Substitutions in a minibinder against a bacterial helicase

Target, a bacterial helicase: MKNIVYFDLETQKSAEDVGGWDKISRMQMSVGVTYSTARRDYLIYSEKKVNDLITELLRADLVVGFNNLRFDYEVLHGYTTLDLRQIPTLDMLAELQKRLEHRLSLDVIAAATLGLEKTSEGMQAIQWFKEGKLLEIAEYCCYDVKITRLVYEYGATHKQLFYKNRFGNKLSVPVSW

Starting binder: MKKSEELKIFHKKMRKRLIEQKKEELENFKENLKSLDGFTESDKERLQQFYSDMIDEEIELFDDIMNDLIAKEEKKEQ

Here is the predicted structure of the unmutated complex.
């Protein structure tokens, strides 16, 4: 059976903290989370365990995430010289940008497609790191991985996702994964 | 047998399997947490409860989907 690994991470630092978006590899991971279909379980990785996270990604038949190609792999590039973009990857943000002229957040898609809401944003995770609140980061990241998986699975089954525009209108976007 | 009744039987059977799978997933998650550094034992207990809540939310979503399908079939059968 195909091993799909759903993946997200949170950072210790923002782009502002490191001096720009061309320095993503300096942001440092606070918490990484995977869900593997082969394991049927979530794994939580501290920064100390980042090499175990990278190993899990390398073993996947497919990595699924949201903005992995431009962000998460670049964060991990601060820890490895491997080109993680060679890993077979479905980046849902990249796929949706091909079909639309604009970006969508995962939160907007999850709310409109599944009725699932998030209460926090990525900048909150950086503030939690500064406060030593690793539990909150881990919970947030686990939920993001769950949302990533459920949105992917919905799109794989129904061949479309939904989102709401700023006027509250529910729209659809076809997907082919 | 009516299609709505077939869906109800499927729903009950699959829901039972999801609950059994939940037990296995929680046991594995608890084992995986043993090697997690930087978290207290209280943090790990909270993470276990959080994971349990995440699985319950998934089961609830399944219930909602099945209940909607059953209701639609019952209307067709009136």
């Amino acid at each position: 059976m195909k091993n799909i690994v759903y993946f997200d991470l949170e950072t210790q630092k923002s782009a502002e903290d490191v001096g720009g978006w061309d320095k993503i590899s300096r942001m440092q991971m606070s918490v990484g989370v995977t869900y593997s279909t082969a394991r049927r379980d979530y794994l939580i990785y501290s920064e100390k365990k980042v090499n175990d996270l990278i190993t899990e990604l390398l073993r996947a038949d497919l990595v699924v995430g949201f903005n992995n190609l431009r962000f998460d792999y670049e964060v991990l590039h601060g820890y490895t010289t491997l080109d993680l973009r060679q890993i077979p990857t479905l980046d849902m943000l990249a796929e949706l940008q091909k079909r639309l002229e604009h970006r969508l957040s995962l939160d907007v898609i999850a709310a409109a497609t599944l009725g699932l809401e998030k209460t926090s944003e990525g900048m909150q995770a950086i503030q939690w790191f500064k406060e030593g609140k690793l539990l909150e980061i881990a919970e947030y990241c686990c939920y993001d991985v769950k949302i990533t998986r459920l949105v992917y699975e919905y799109g794989a089954t129904h061949k479309q996702l939904f989102y709401k525009n700023r006027f509250g209108n529910k729209l659809s976007v076809p997907v082919s994964w | 047998m009516k299609k709505s009744e077939e869906l109800k039987i499927f729903h009950k059977k699959m829901r039972k399997r999801l609950i059994e799978q939940k037990k296995e997933e929680l046991e594995n998650f608890k084992e995986n947490l043993k090697s997690l550094d930087g978290f207290t034992e209280s943090d790990k207990e909270r993470l276990q409860q959080f994971y349990s809540d995440m699985i319950d939310e998934e089961i609830e979503l399944f219930d909602d989907i099945m209940n909607d399908l059953i209701a639609k079939e019952e209307k067709k059968e009136q």

Every structure and binding outcome here is computed, and nothing has been measured.

Round 1. Binder loop residue F39 rests on target L134, L135 and A138, and binder D43 in helix 2 also meets L135. What does F39L+D43G do? Prediction: Computed binding goes down sharply, so the start remains the parent sequence. L39 no longer reaches target A138, and G43 only grazes target L135. The smaller residues probably cover this hydrophobic patch poorly, and glycine may loosen the helix.

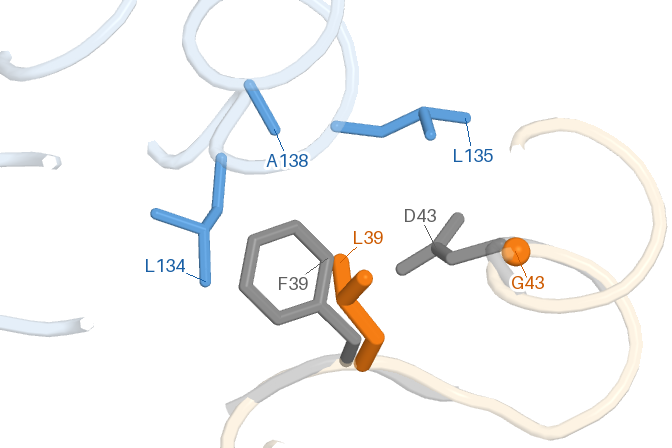
F39L+D43G beside target L134, L135 and A138, with old side chains gray, new ones orange and target residues blue. Dashes in these pictures mark polar contacts in a single prediction; only those that persist from model to model count as bonds in the text.

Round 2. Loop residue L36 contacts target I44, while E57 in helix 2 touches target L116, hydrogen-bonds to Y143 and forms a salt bridge with K146. How does L36D+E57D fare? Prediction: The calculation disfavors it, and it is dropped. D36 trades target I44 for hydrogen bonds to target S46, while D57 holds no lasting contact. Either lost hydrophobic packing or the shorter acid could be responsible.

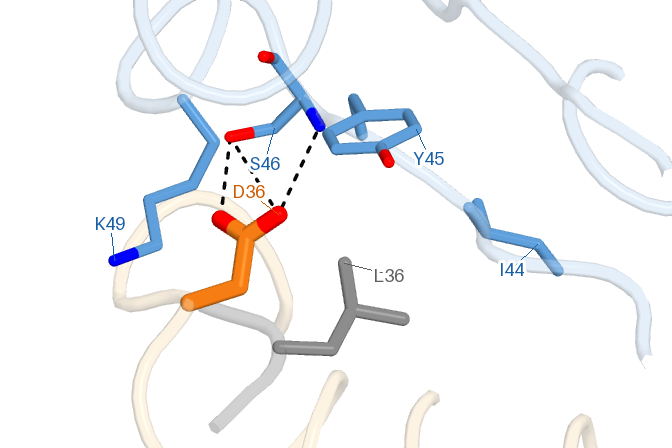
L36D with target I44, Y45, S46 and K49.

Round 3. N32 in helix 1 hydrogen-bonds to target D41 and touches L43, and binder K46 in helix 2 lies against target L135. What follows from N32S+R46K, with that lysine taking over from an arginine that also touches L135? Prediction: Computed binding goes up, and both substitutions enter the parent sequence. S32 only brushes target Y42 and L43, so the contacts do not explain the gain.

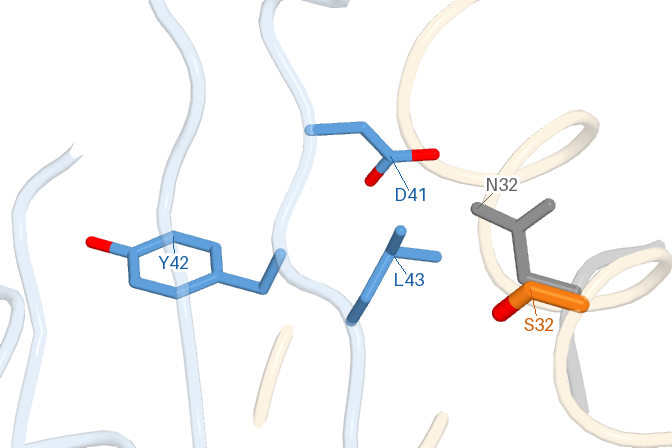
N32S near target D41, Y42 and L43.

Round 4. Binder L36 meets target I44, F39 covers the target's L135 patch, E57 bonds to target Y143 and K146, and L61 in helix 2 grazes target L114. What is the effect of L36N+F39L+E57Q+L61G? Prediction: The predicted effect is strongly negative, and nothing is kept. No reliable bound arrangement emerges. Stripping hydrophobic bulk and a charge together plausibly removes too many anchors.

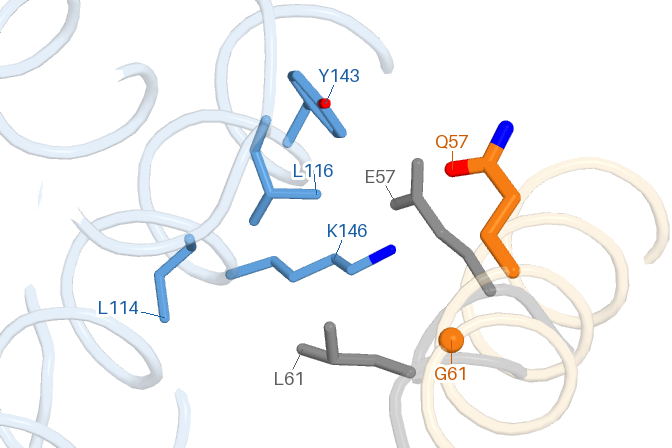
E57Q+L61G with target L114, L116, Y143 and K146.

Round 5. With F39 on target L134, L135 and A138, and L61 just reaching target L114, what does F39Y+L61V bring? Prediction: The pair is predicted to boost binding and is carried forward. Y39 keeps all three contacts, V61 settles against target L114 and L116, and binder E25 gains a hydrogen bond to target Y35. Retaining the ring while engaging a second hydrophobic patch probably helps, though neither substitution is tested alone.

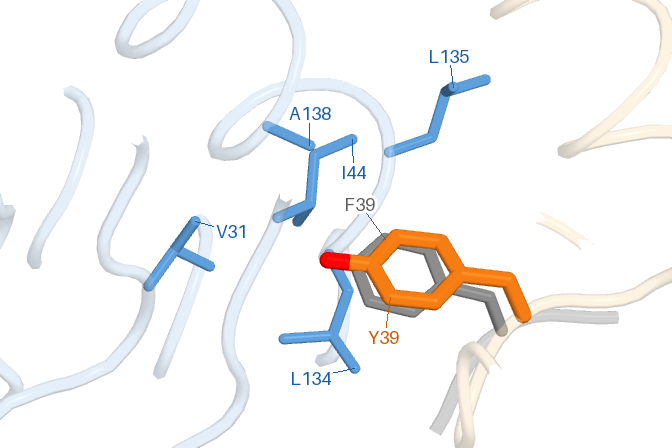
F39Y among target V31, I44, L134, L135 and A138.

Round 6. Loop residue D37 skims target K48 and K49. In helix 2, Q48 has no regular partner, E58 pairs with target R149 and touches K146 and L150, and I65 meets target Y154. What happens with D37E+Q48L+E58D+I65V? Prediction: Computed binding goes far down, and the parent sequence stays. D58 pairs with target K146 instead of R149, and V65 loses target Y154. Shorter reach at these two positions is a likely cause.

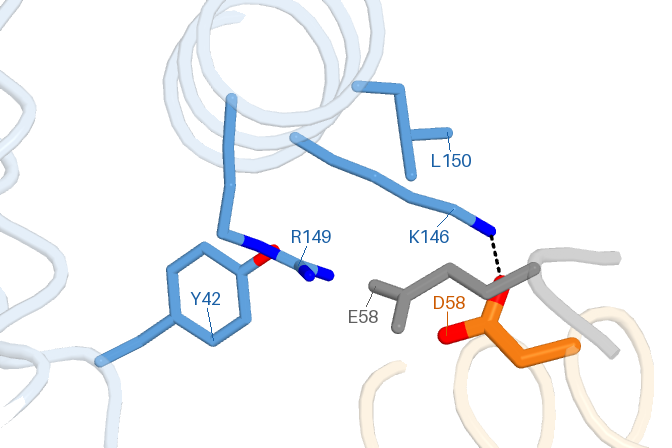
E58D with target Y42, K146, R149 and L150.

Round 7. E25 in helix 1 hydrogen-bonds to target Y35 and touches R40, while E57 engages target L116, Y143 and K146. How does E25D+E57A compare? Prediction: It is heavily disfavored by the calculation and set aside. D25 exchanges its hydrogen bond for a salt bridge to target R40, and A57 scarcely reaches target K146. Alanine can supply neither polar bond of E57, which is probably the greater loss.

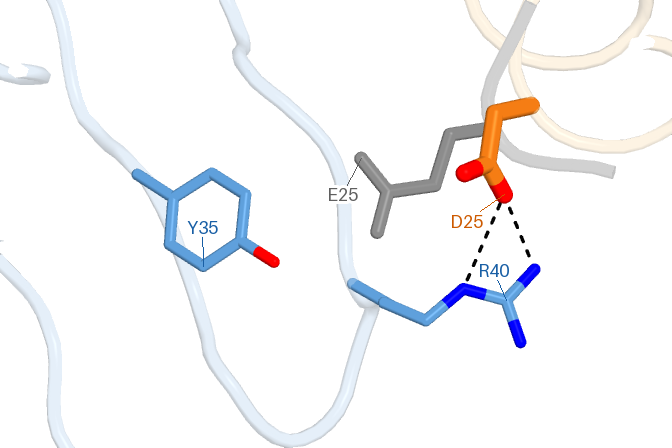
E25D beside target Y35 and R40.

Round 8. F10 in helix 1 and I55 in helix 2 lack persistent target contacts. D43 touches target L135, and F50 in helix 2 lies on target E139 and Y143. What comes of F10Y+D43E+F50L+I55A? Prediction: The predicted effect is positive, and all four join the parent sequence. E43 keeps target L135, L50 keeps only target E139, and Y10 and A55 stay off the interface. These contacts offer no clear reason for the improvement.

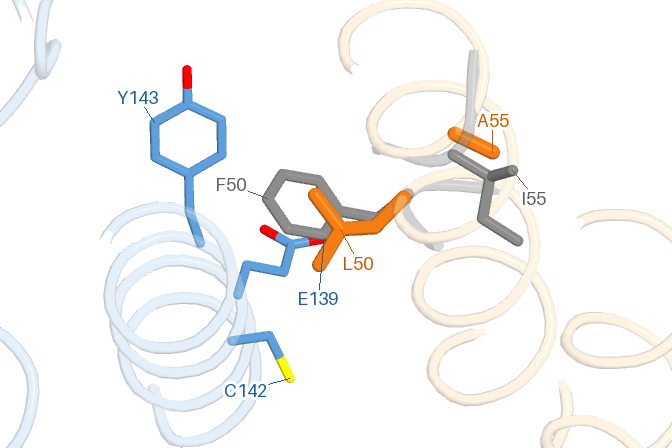
F50L+I55A with target E139, C142 and Y143.

Round 9. Q21 in helix 1 leans on target R40, and D37 brushes target K49. Does Q21E+D37E matter? Prediction: Computed binding is essentially unchanged, and the parent sequence is retained. Both glutamates keep the earlier contacts, suggesting that these positions tolerate similar polar side chains.

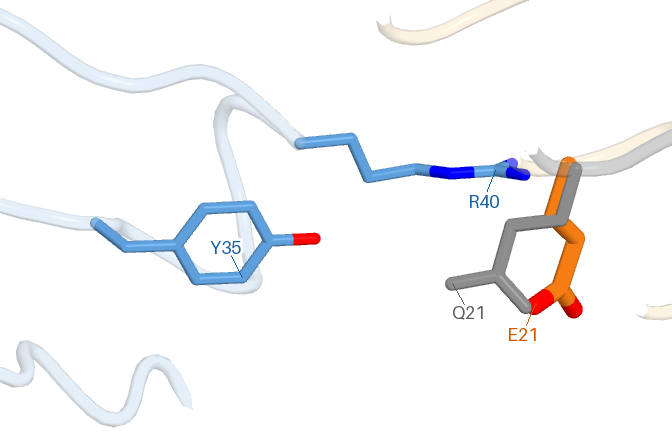
Q21E near target Y35 and R40.

Round 10. Binder Q21, D37 and K46 touch target R40, K49 (lightly) and L135, respectively, and E57 holds target L116, Y143 and K146. What does Q21L+D37N+K46Q+E57D do? Prediction: It is predicted to diminish binding greatly and is discarded. Q46 keeps its contact, but those of L21 and N37 fade. D57 still pairs with target K146 yet loses L116 and Y143, suggesting that position 57 needs length as well as charge.

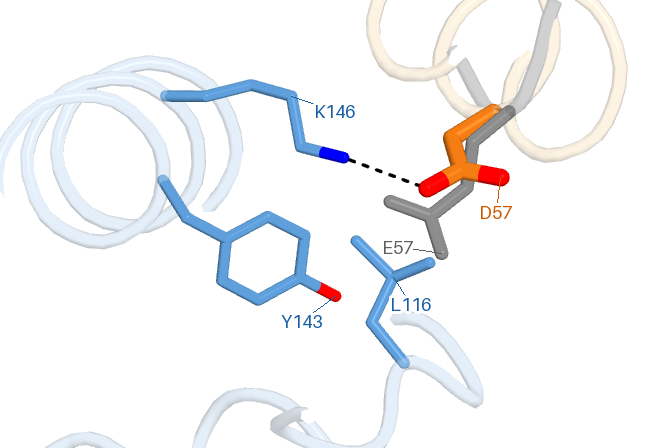
E57D with target L116, Y143 and K146.

Round 11. Y39 covers the target's L135 patch, E57 and E58 pair with target K146 and R149, and L69 in helix 2 grazes target H158. What about Y39F+E57K+E58R+L69F? Prediction: Computed binding goes down steeply, leaving the parent sequence in place. The binder cannot be positioned with confidence. Repulsion between the two new positive charges and target K146 and R149 is a reasonable inference.

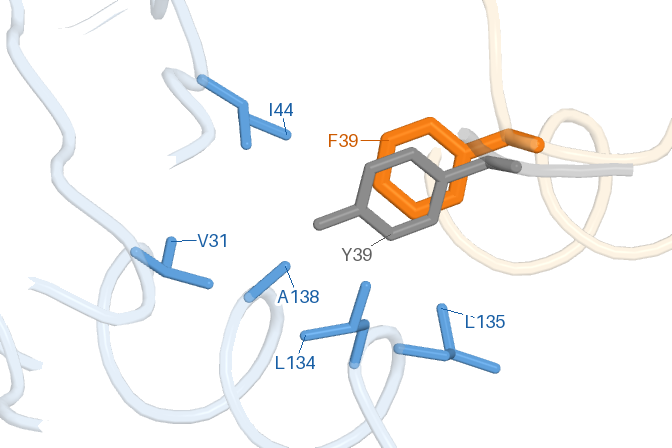
Y39F, overlaid on the parent sequence's pose, with target V31, I44, L134, L135 and A138.

Round 12. Q21 touches target R40, and E58 pairs with target R149 while lying against L150 and near E153. How does Q21E+E58D turn out? Prediction: The calculation strongly disfavors it, so neither is kept. E21 and D58 form salt bridges to target R40 and R149, but binder N28 and S32 lose hydrogen bonds and V61 leaves target L114. Since round 9 tolerates Q21E, the likelier cause is E58D, whose shorter side chain may shift the binder.

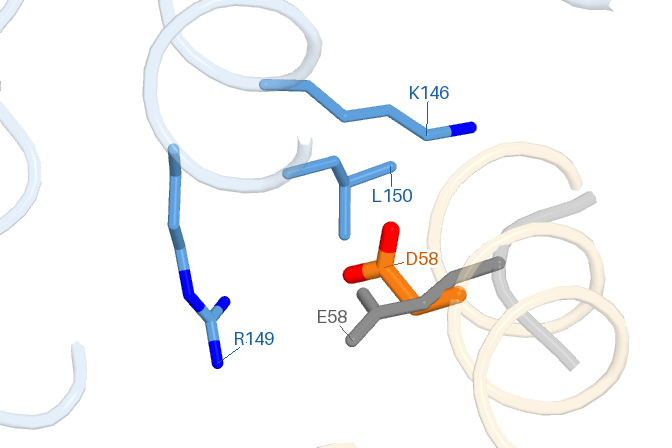
E58D beside target K146, R149 and L150.

Round 13. In helix 2, L47 nestles against target I44 and L135, and Y51 against target Y42. What results from L47K+Y51L? Prediction: The predicted effect is large and negative, and the pair is dropped. The model finds no dependable placement. Lysine would put a charge between hydrophobic side chains and leucine removes an aromatic ring, either of which could disrupt the central packing.

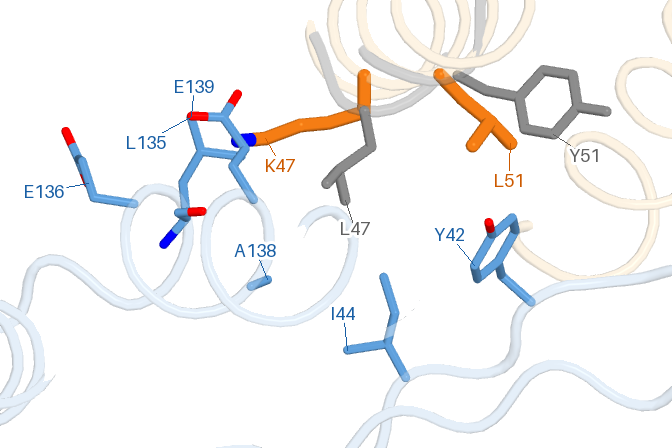
L47K+Y51L, overlaid on the parent sequence's pose, with target Y42, I44, L135, E136, A138 and E139.

Round 14. E43 contacts target L135, and L50 contacts target E139. What if E43D+L50F restores the starting residues? Prediction: Computed binding stays about level, and the parent sequence keeps E43 and L50. D43 holds target L135, and F50 regains target Y143. The gain in round 8 may therefore come from F10Y, I55A or both, perhaps through the binder's own fold.

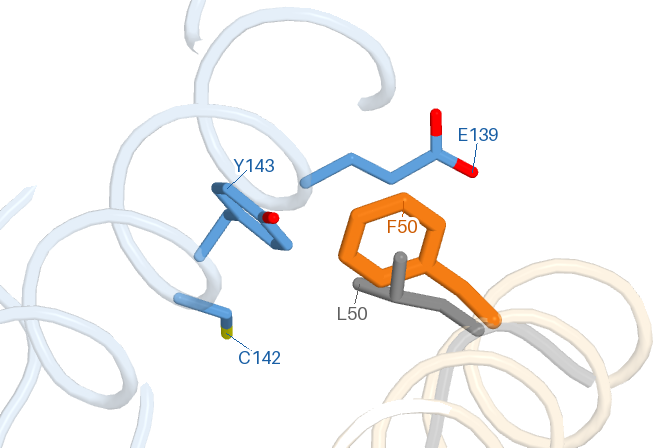
L50F with target E139, C142 and Y143.

Round 15. E43 lies against target L135, while L69 only skims target H158. Where does E43L+L69A lead? Prediction: It is predicted to diminish binding severely and is not adopted. No trustworthy complex is available to explain why. Position 43 may prefer an acid despite its hydrophobic neighbor, or L69 may support the fold.

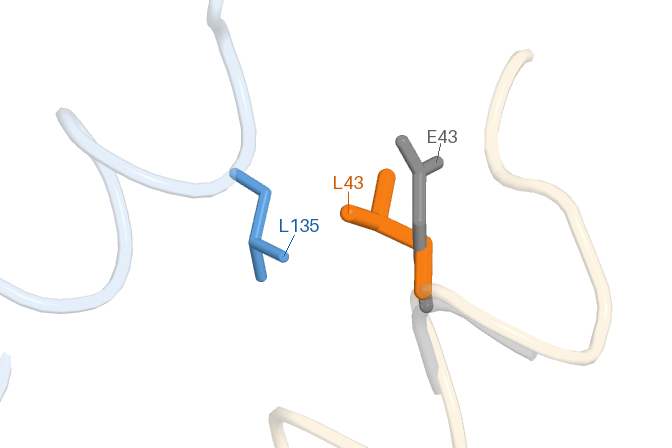
E43L next to target L135.

Round 16. Binder Q21 and E25 both touch target R40, and E25 hydrogen-bonds to target Y35. What does Q21D+E25D change? Prediction: The predicted effect is about neutral, and the parent sequence stands. Both aspartates form salt bridges with target R40, but binder positions 25, 28 and 29 lose hydrogen bonds, so gains and losses may cancel. Tolerance of E25D here also points to E57A as the main cost in round 7.

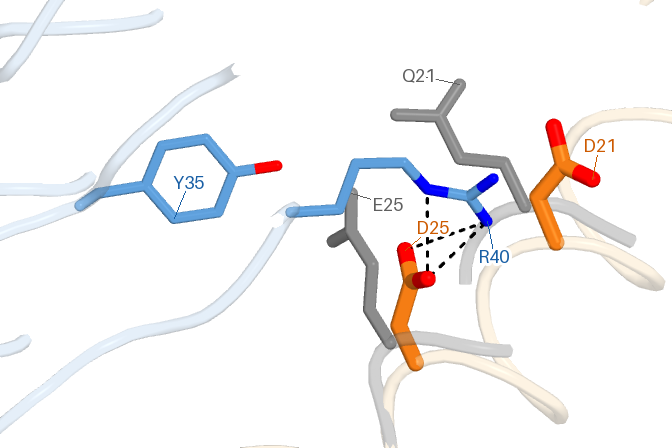
Q21D+E25D with target Y35 and R40.

The best design is that of round 8, carrying F10Y+N32S+F39Y+D43E+R46K+F50L+I55A+L61V. The calculation favors it greatly over the start and models its interface with confidence.

Final binder: MKKSEELKIYHKKMRKRLIEQKKEELENFKESLKSLDGYTESEKEKLQQLYSDMADEEIEVFDDIMNDLIAKEEKKEQ

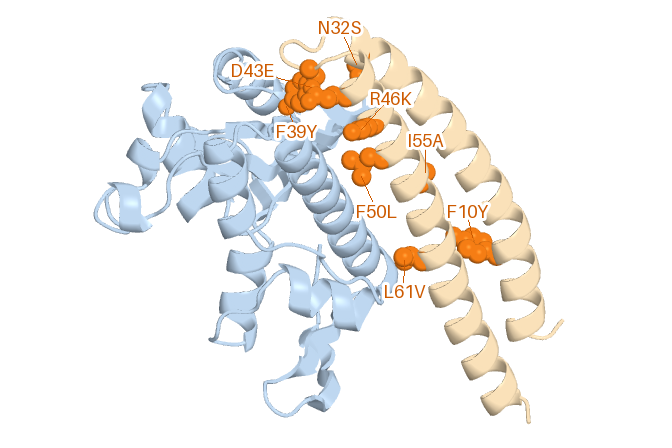
The whole final complex, with the target pale blue, the binder pale orange and side chains that differ from the start as orange spheres.

The predictions favor glutamate at binder positions 57 and 58, the first reaching target L116, Y143 and K146, the second R149 and L150. Every variant that shortens, neutralizes or reverses either acid lowers computed binding, although each also carries other substitutions. The favored designs also cover the target's hydrophobic surface, with an aromatic ring at binder 39 on L134, L135 and A138, leucines at binder 36 and 47 on I44, and binder Y51 and M54 on Y42. Farther along helix 2, V61 meets target L114 and L116, and I65 meets target Y154.

Binder positions 21, 25 and 37 appear to accept similar polar residues, 43 either acid, and 50 leucine or phenylalanine, while extra salt bridges to target R40 bring no net predicted gain. On the evidence of combined substitutions, the predictions argue against leucine at binder 39, polar residues at 36, glycine or leucine at 43, lysine at 47, and positive charges facing target K146 and R149.